The target is a VRR-NUC domain-containing protein from Enterococcus.

Target sequence: MELEKDVESYFKNKVRNKGGLSLKWVSTIRGIPDQLVMFPNGKTVFVEMKRPNGTLRKSQDKMTRTLRNLNQQVYVCYSKKQADMLVKEFQERGYFDASKIT

Starting minibinder sequence: ESPLAVKNVIKANHEDVKNLLKLAKKSSKSDRKVIVEIVKHILKILKEIYKMHKKDPAYKKLVKQLKKLMKFAEKVIKLVQAM

Here is the predicted structure of the unmutated complex.
């Protein structure tokens, strides 16, 4: 059974090992994801960490739509397996490659 | 974190903050508060990158550019809060 804290640490380490940076910042505004990830190619994404049996609240759903309307990328990560899938997707998009500016 | 990566971060986040300011002018009061939080998140990461490299001669020009971006981000926060 994975704890949210363990998934968070796993994700942050995977990102850092590939040259990115994931920082936690808790906003006073309800629903804002607490991880902001910055990649070597300059891209920035928000990631919300949840344990495997966690659910998104209505405020998180609304905030996700708001952030996306403000041209932000938002992802949710429920497990170490999903963290691996997200990091693979980011790598395939070239986010970890400083020579690939998008 | 390489100089090229820092250069990319500066360029992309300058553009992101500029675009967020433009969006703020067309946004509701509640969305402007979200924009401020996004820029504050960006500013926090930029401050961490600045701390990492501020005394490294290899990054001297990039650190100067980073400080300018941080000042711009702070200005945008104030401007959007005043809307």
């Amino acid at each position: 059974m994975e704890l949210e804290k363990d998934v968070e640490s796993y994700f942050k380490n995977k990102v850092r090992n590939k040259g990115g940076l994931s920082l936690k910042w808790v906003s006073t505004i309800r629903g804002i994801p607490d991880q902001l990830v910055m990649f070597p190619n300059g891209k920035t994404v928000f990631v919300e960490m949840k344990r495997p049996n966690g659910t998104l609240r209505k405020s998180q759903d609304k905030m996700t739509r708001t952030l996306r309307n403000l041209n932000q990328q938002v992802y949710v990560c429920y497990s170490k397996k999903q963290a691996d899938m997200l990091v693979k997707e980011f790598q395939e998009r070239g986010y970890f490659d400083a020579s690939k500016i998008t | 974190e390489s100089p090229l990566a820092v250069k990319n971060v500066i360029k992309a986040n300058h553009e992101d903050v500029k675009n967020l300011l433009k969006l703020a002018k067309k946004s509701s009061k509640s969305d402007r508060k979200v924009i401020v939080e996004i820029v504050k998140h960006i500013l926090k990461i930029l401050k961490e990158i600045y701390k990492m490299h501020k005394k490294d001669p290899a990054y001297k020009k990039l650190v100067k550019q980073l400080k300018k971006l941080m000042k711009f981000a702070e200005k945008v926060i104030k401007l959007v809060q005043a809307m």

All structures here, and the binding outcomes drawn from them, are computed rather than measured.

Met52, on the binder's second helix, rests against the target's Leu21. Does Met52Ile compromise predicted binding relative to the starting design, our template? No, it matches it. Isoleucine finds no lasting contact with the target, which suggests that the methionine's contact adds little. The template keeps Met52.

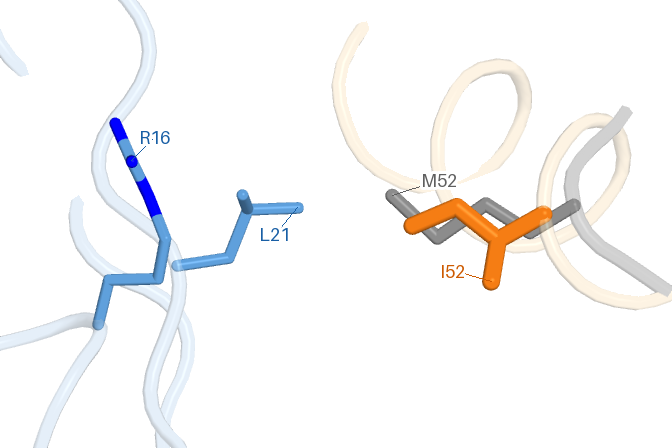
Met52Ile beside target Arg16 and Leu21, with the old side chain in gray, the new one in orange and target residues in blue. Each close-up shows one of several predicted models, with close polar atoms joined by dashes; the text goes by what most predictions agree on, which may be fewer bonds.

On the first helix, Asn8 hydrogen-bonds to the target backbone at Pro40 and Ala98 and touches its Asn41 and Ile101. After the Asn8Leu mutation, does predicted binding go down? Yes, sharply, and the binder can no longer be placed reliably. Leucine is similar in size, but its side chain cannot form hydrogen bonds, so a polar anchor is probably lost. Asn8 stays.

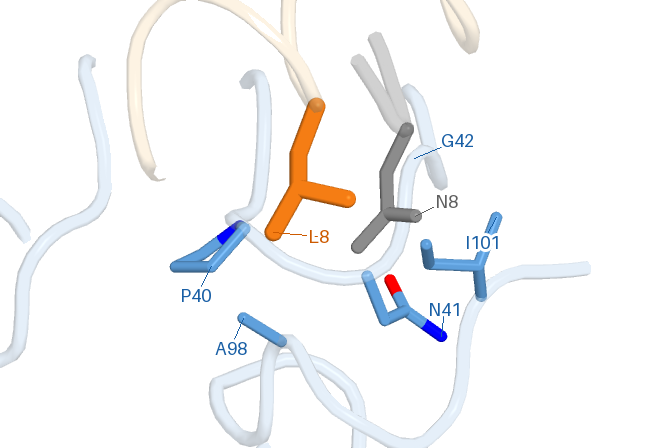
Asn8Leu with target Pro40, Asn41, Ala98 and Ile101.

Val34, on the second helix, nestles against target Met63, Thr66 and Leu70. Does the Val34Ala variant gain or lose predicted affinity? It loses a great deal, and no dependable binding arrangement emerges. Valine's two extra methyl groups likely fill space against this target helix that alanine leaves empty. The template keeps valine.

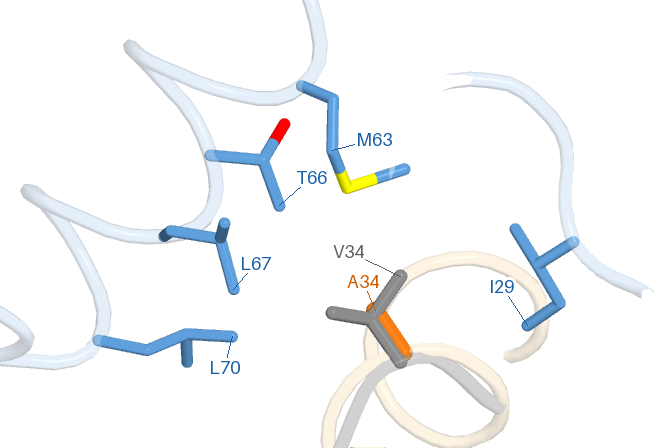
Val34Ala, laid onto the template's pose, with target Met63, Thr66 and Leu70.

Glu1, in the loop that begins the binder, has no stable partner on the target. Does Glu1Met compromise modelled binding? No, it is an improvement. Methionine settles against target Gly20 and Phe39, while binder Leu46 and Ile49 pick up target Met38 and Leu21, respectively. A flexible, nonpolar side chain plausibly gives this free end somewhere to rest. This variant becomes the template.

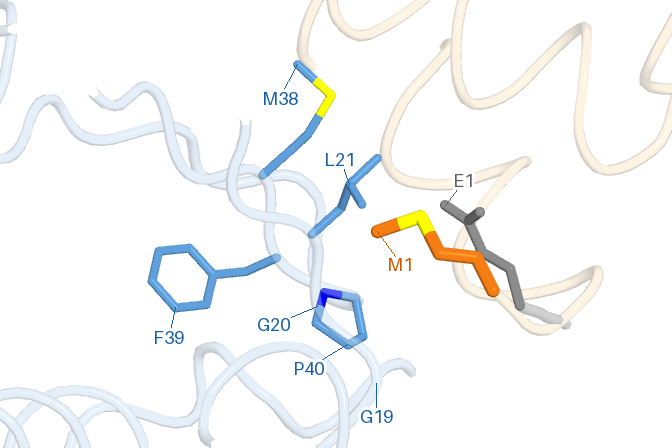
Glu1Met with target Gly20, Leu21, Met38 and Phe39.

Leu46, on the second helix, now touches target Met38. Does predicted binding fall after Leu46Val? No, it stays level. The shorter valine has no persistent target contact, and binder Asn8 slips away from target Ile101, so both contacts appear dispensable. The mutation is not carried forward.

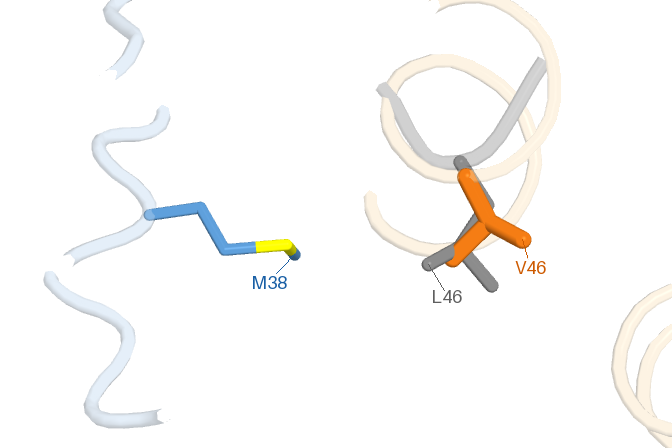
Leu46Val beside target Met38.

His41, midway along the second helix, lies against target Trp25, Leu36 and Phe46. Is the His41Ala variant expected to gain or lose affinity? It gains predicted affinity. Alanine still touches Trp25 and Phe46 but not Leu36, and binder Leu46 loses target Met38. The contacts alone do not explain the gain; perhaps a bulky, polar ring sits awkwardly on this hydrophobic patch. Ala41 joins Met1 in the template.

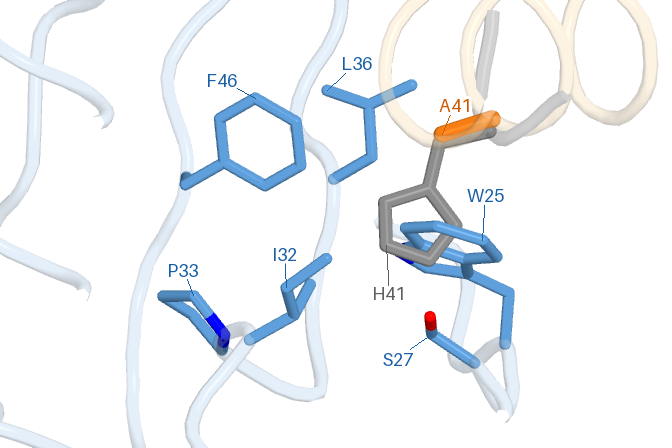
His41Ala with target Trp25, Leu36 and Phe46.

The binder's Leu23, on the first helix, leans on target Leu70. Does Leu23Phe compromise computed binding relative to the template? No, the two are about equal. The ring keeps Leu70 and reaches target Asn71, but binder Val34 loses its own contact with Leu70, so gain and loss may cancel. Leucine remains.

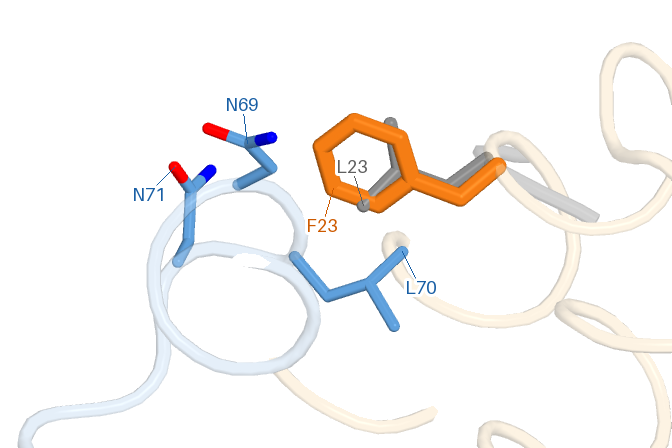
Leu23Phe with target Asn69, Leu70 and Asn71.

Asp16, also on the first helix, only grazes target Thr44. After Asp16Ser, does predicted binding go down? No, it holds steady. Serine makes no consistent contact, and neither the negative charge nor that glancing touch seems to matter much. The template is unchanged.

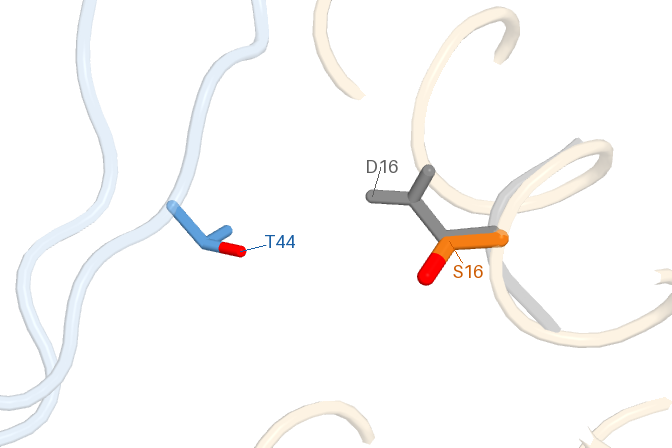
Asp16Ser beside target Thr44.

Ile38, on the second helix, sits among target Phe46, Leu67, Leu70 and Gln72. Does the Ile38Phe variant gain or lose modelled affinity? It loses heavily. Phenylalanine retains only Phe46 and Gln72. Although binder Glu37 gains a contact with target Ser27, binder Val34 and Ile35 both lose target Leu70, and binder Ala41 loses target Phe46. The ring is probably too large for this hollow and pries its neighbours away. Ile38 stays.

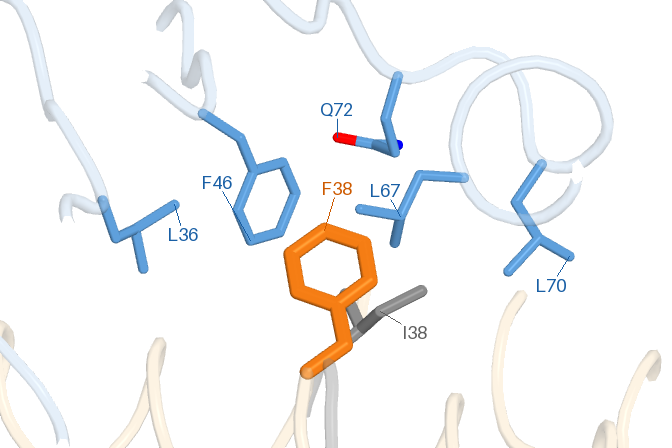
Ile38Phe with target Phe46, Leu67, Leu70 and Gln72.

Val9, on the first helix, meets target Met38. Does Val9Ile compromise predicted binding? No, it matches the template. Isoleucine keeps Met38, which binder Ile42 and Leu46 now also touch, while binder Asn13 lets go of it. The extra carbon seems to redistribute the packing without improving it, and valine is retained.

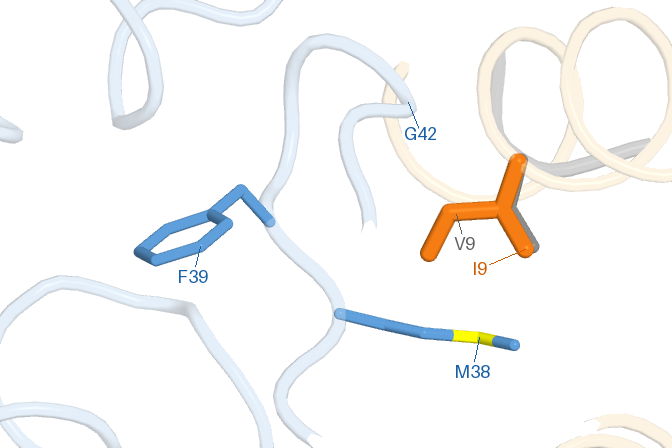
Val9Ile with target Met38, Phe39 and Gly42.

Glu48, on the second helix, lies against the target's Leu23. Does computed binding drop after Glu48Trp? No, it stays level. Tryptophan spans the target's Leu21 and Leu23, while binder Ala41 loses target Phe46. Covering more hydrophobic surface here apparently brings no net benefit, so the template keeps Glu48.

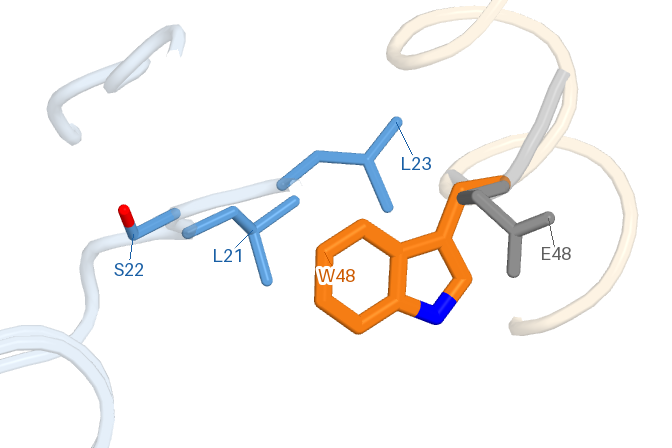
Glu48Trp with target Leu21, Ser22 and Leu23.

Back on the first helix, Asn8 still hydrogen-bonds to the backbone of target Pro40 and Ala98 and touches target Asn41. Does the Asn8Asp variant gain or lose predicted affinity? Neither; it is about unchanged. Aspartate touches target Asn41, Ala98 and Ser99 and hydrogen-bonds to the Ser99 backbone, while binder Asn13 adds a bond to the backbone of target Gly42. Unlike leucine, a small polar substitute can apparently build an alternative set of bonds. The template still carries Asn8.

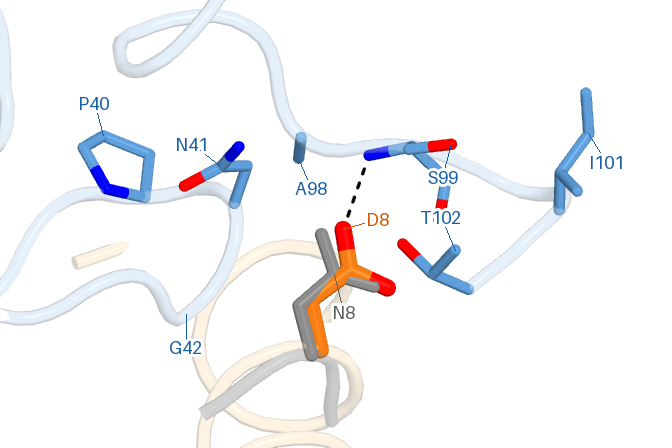
Asn8Asp with target Pro40, Asn41, Ala98 and Ser99.

Ile45, on the second helix, presses against Leu21, Leu23, Leu36 and Met38 on the target's strands. Does Ile45Asn compromise modelled binding? No, it improves it. Asparagine keeps all but Leu21 and hydrogen-bonds to the Leu36 backbone. Binder Met1, Glu37 and Ala41 gain contacts with target Gly20, Ser27 and Leu36, respectively, though binder Asn13 loses target Met38 and Ala41 loses target Phe46. Even a hydrophobic strand has polar backbone groups, and satisfying one is the likely benefit. Asn45 enters the template.

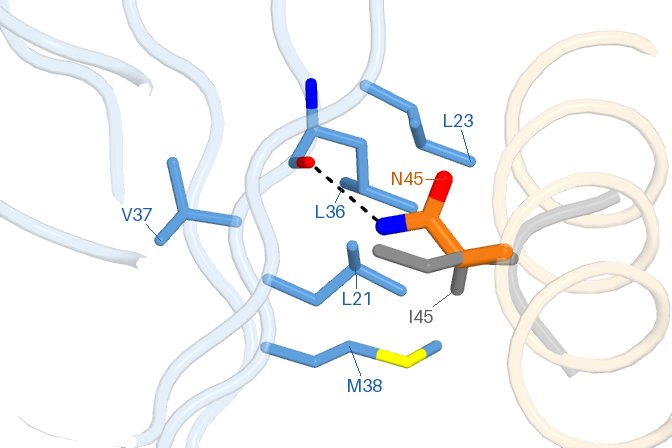
Ile45Asn with target Leu21, Leu23, Leu36 and Met38.

Ile35, on the second helix, touches target Leu70. After the Ile35Trp mutation, does predicted binding go down? Yes, by a wide margin. Tryptophan contacts target Thr66 and Leu70, but binder Val34 loses both, and binder Asn13 loses a hydrogen bond to target Thr44. New contacts from binder Glu37 to target Trp25 and binder Asn45 to target Leu21 do not compensate. The large ring probably crowds Val34 out of its seat. Ile35 is kept.

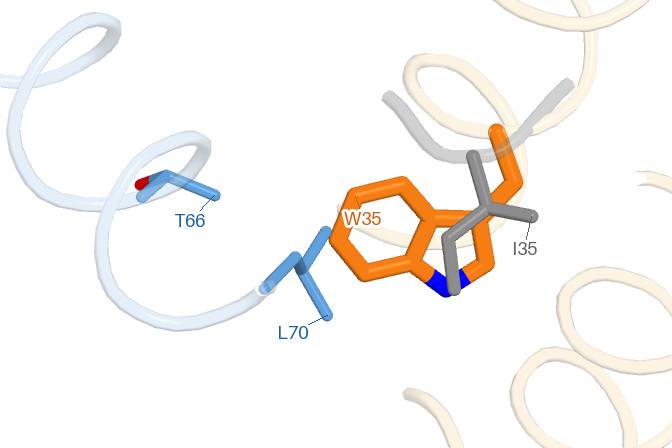
Ile35Trp with target Thr66 and Leu70.

Lys44, on the second helix, hydrogen-bonds to the backbone of target Lys24 and lies along target Trp25. Does the Lys44Glu variant gain or lose computed affinity? Neither, to any clear degree. Glutamate merely brushes the target's Leu23, so the lysine's contacts and positive charge both look nonessential. The template stays as it is.

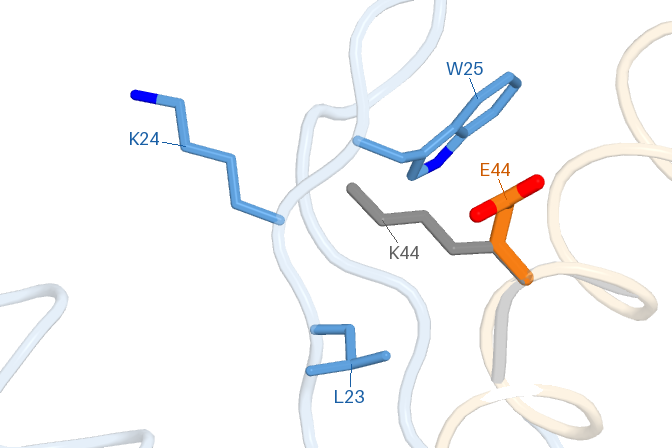
Lys44Glu with target Leu23, Lys24 and Trp25.

Asn13, on the first helix, hydrogen-bonds to target Thr44. Does Asn13His compromise predicted binding? Yes, it does. Histidine keeps that bond and adds target Met38, and binder Glu37 gains target Trp25. However, binder Val9, Lys40 and Ile42 lose target Met38, Trp25 and Leu36, respectively. Making room for the ring may disturb the wider fit. Asn13 remains.

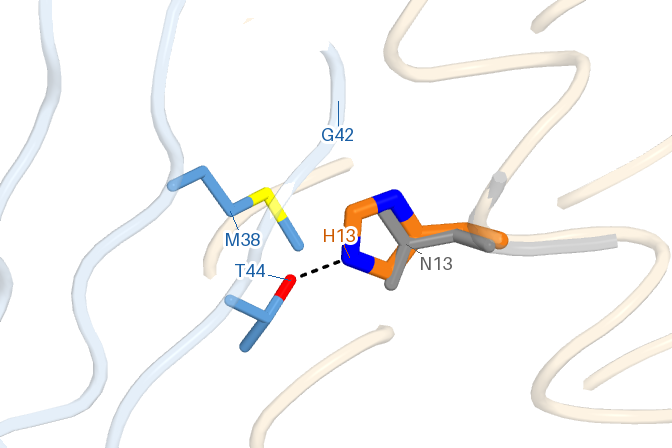
Asn13His with target Met38, Gly42 and Thr44.

Val9, on the first helix, still touches target Met38, now in a template carrying Asn45. Does modelled binding go down after Val9Ile in this setting? No, it again stays level. Isoleucine reaches target Phe39 as well as Met38, but either branched side chain seems to serve equally well. The mutation is not adopted.

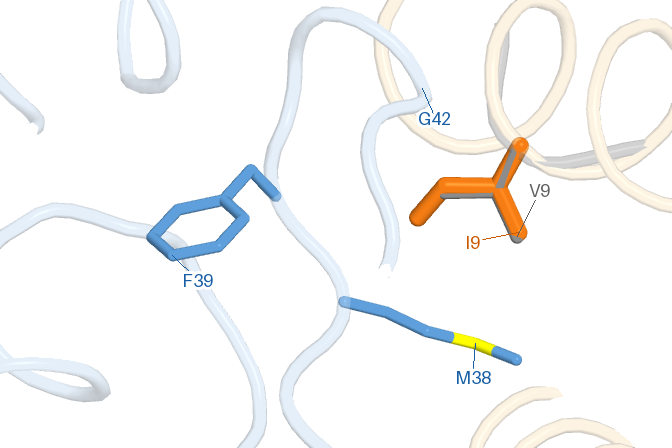
Val9Ile beside target Met38, Phe39 and Gly42.

The best design overall is Glu1Met + His41Ala + Ile45Asn. It ranks far above the starting design in predicted binding, and its interface is modelled with confidence.

Final sequence: MSPLAVKNVIKANHEDVKNLLKLAKKSSKSDRKVIVEIVKAILKNLKEIYKMHKKDPAYKKLVKQLKKLMKFAEKVIKLVQAM

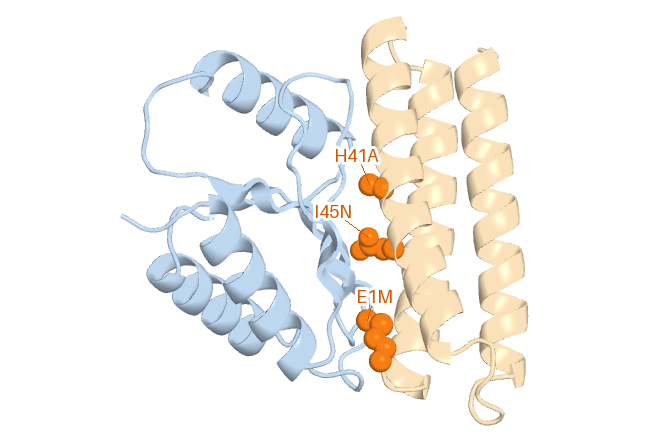
The whole final complex, with the target in pale blue, the binder in pale orange and the side chains of Glu1Met + His41Ala + Ile45Asn as orange spheres.

What, then, does this target want from a binder? The predictions favor closely fitted, branched hydrophobic side chains at binder positions 34, 35 and 38, against the target helix bearing Thr66 and Leu70. They also favor compact polar residues that can hydrogen-bond: asparagine or aspartate at position 8 for the target's loop backbone, asparagine at 13 for target Thr44, and asparagine at 45 for the backbone of target Leu36. Alanine is preferred to histidine at binder position 41, facing target Trp25, and methionine to glutamate at position 1, near target Gly20.

The changes to avoid, by these predictions, are shrinking binder Val34 to alanine, forcing rings into positions 13, 35 or 38, and removing the hydrogen-bonding group at position 8. Binder positions 9, 16, 23, 44, 46, 48 and 52 tolerate the substitutions tried without benefiting from them. Touching more of the target is not enough: the predictions favor side chains that fit their own site while leaving the anchoring residues seated.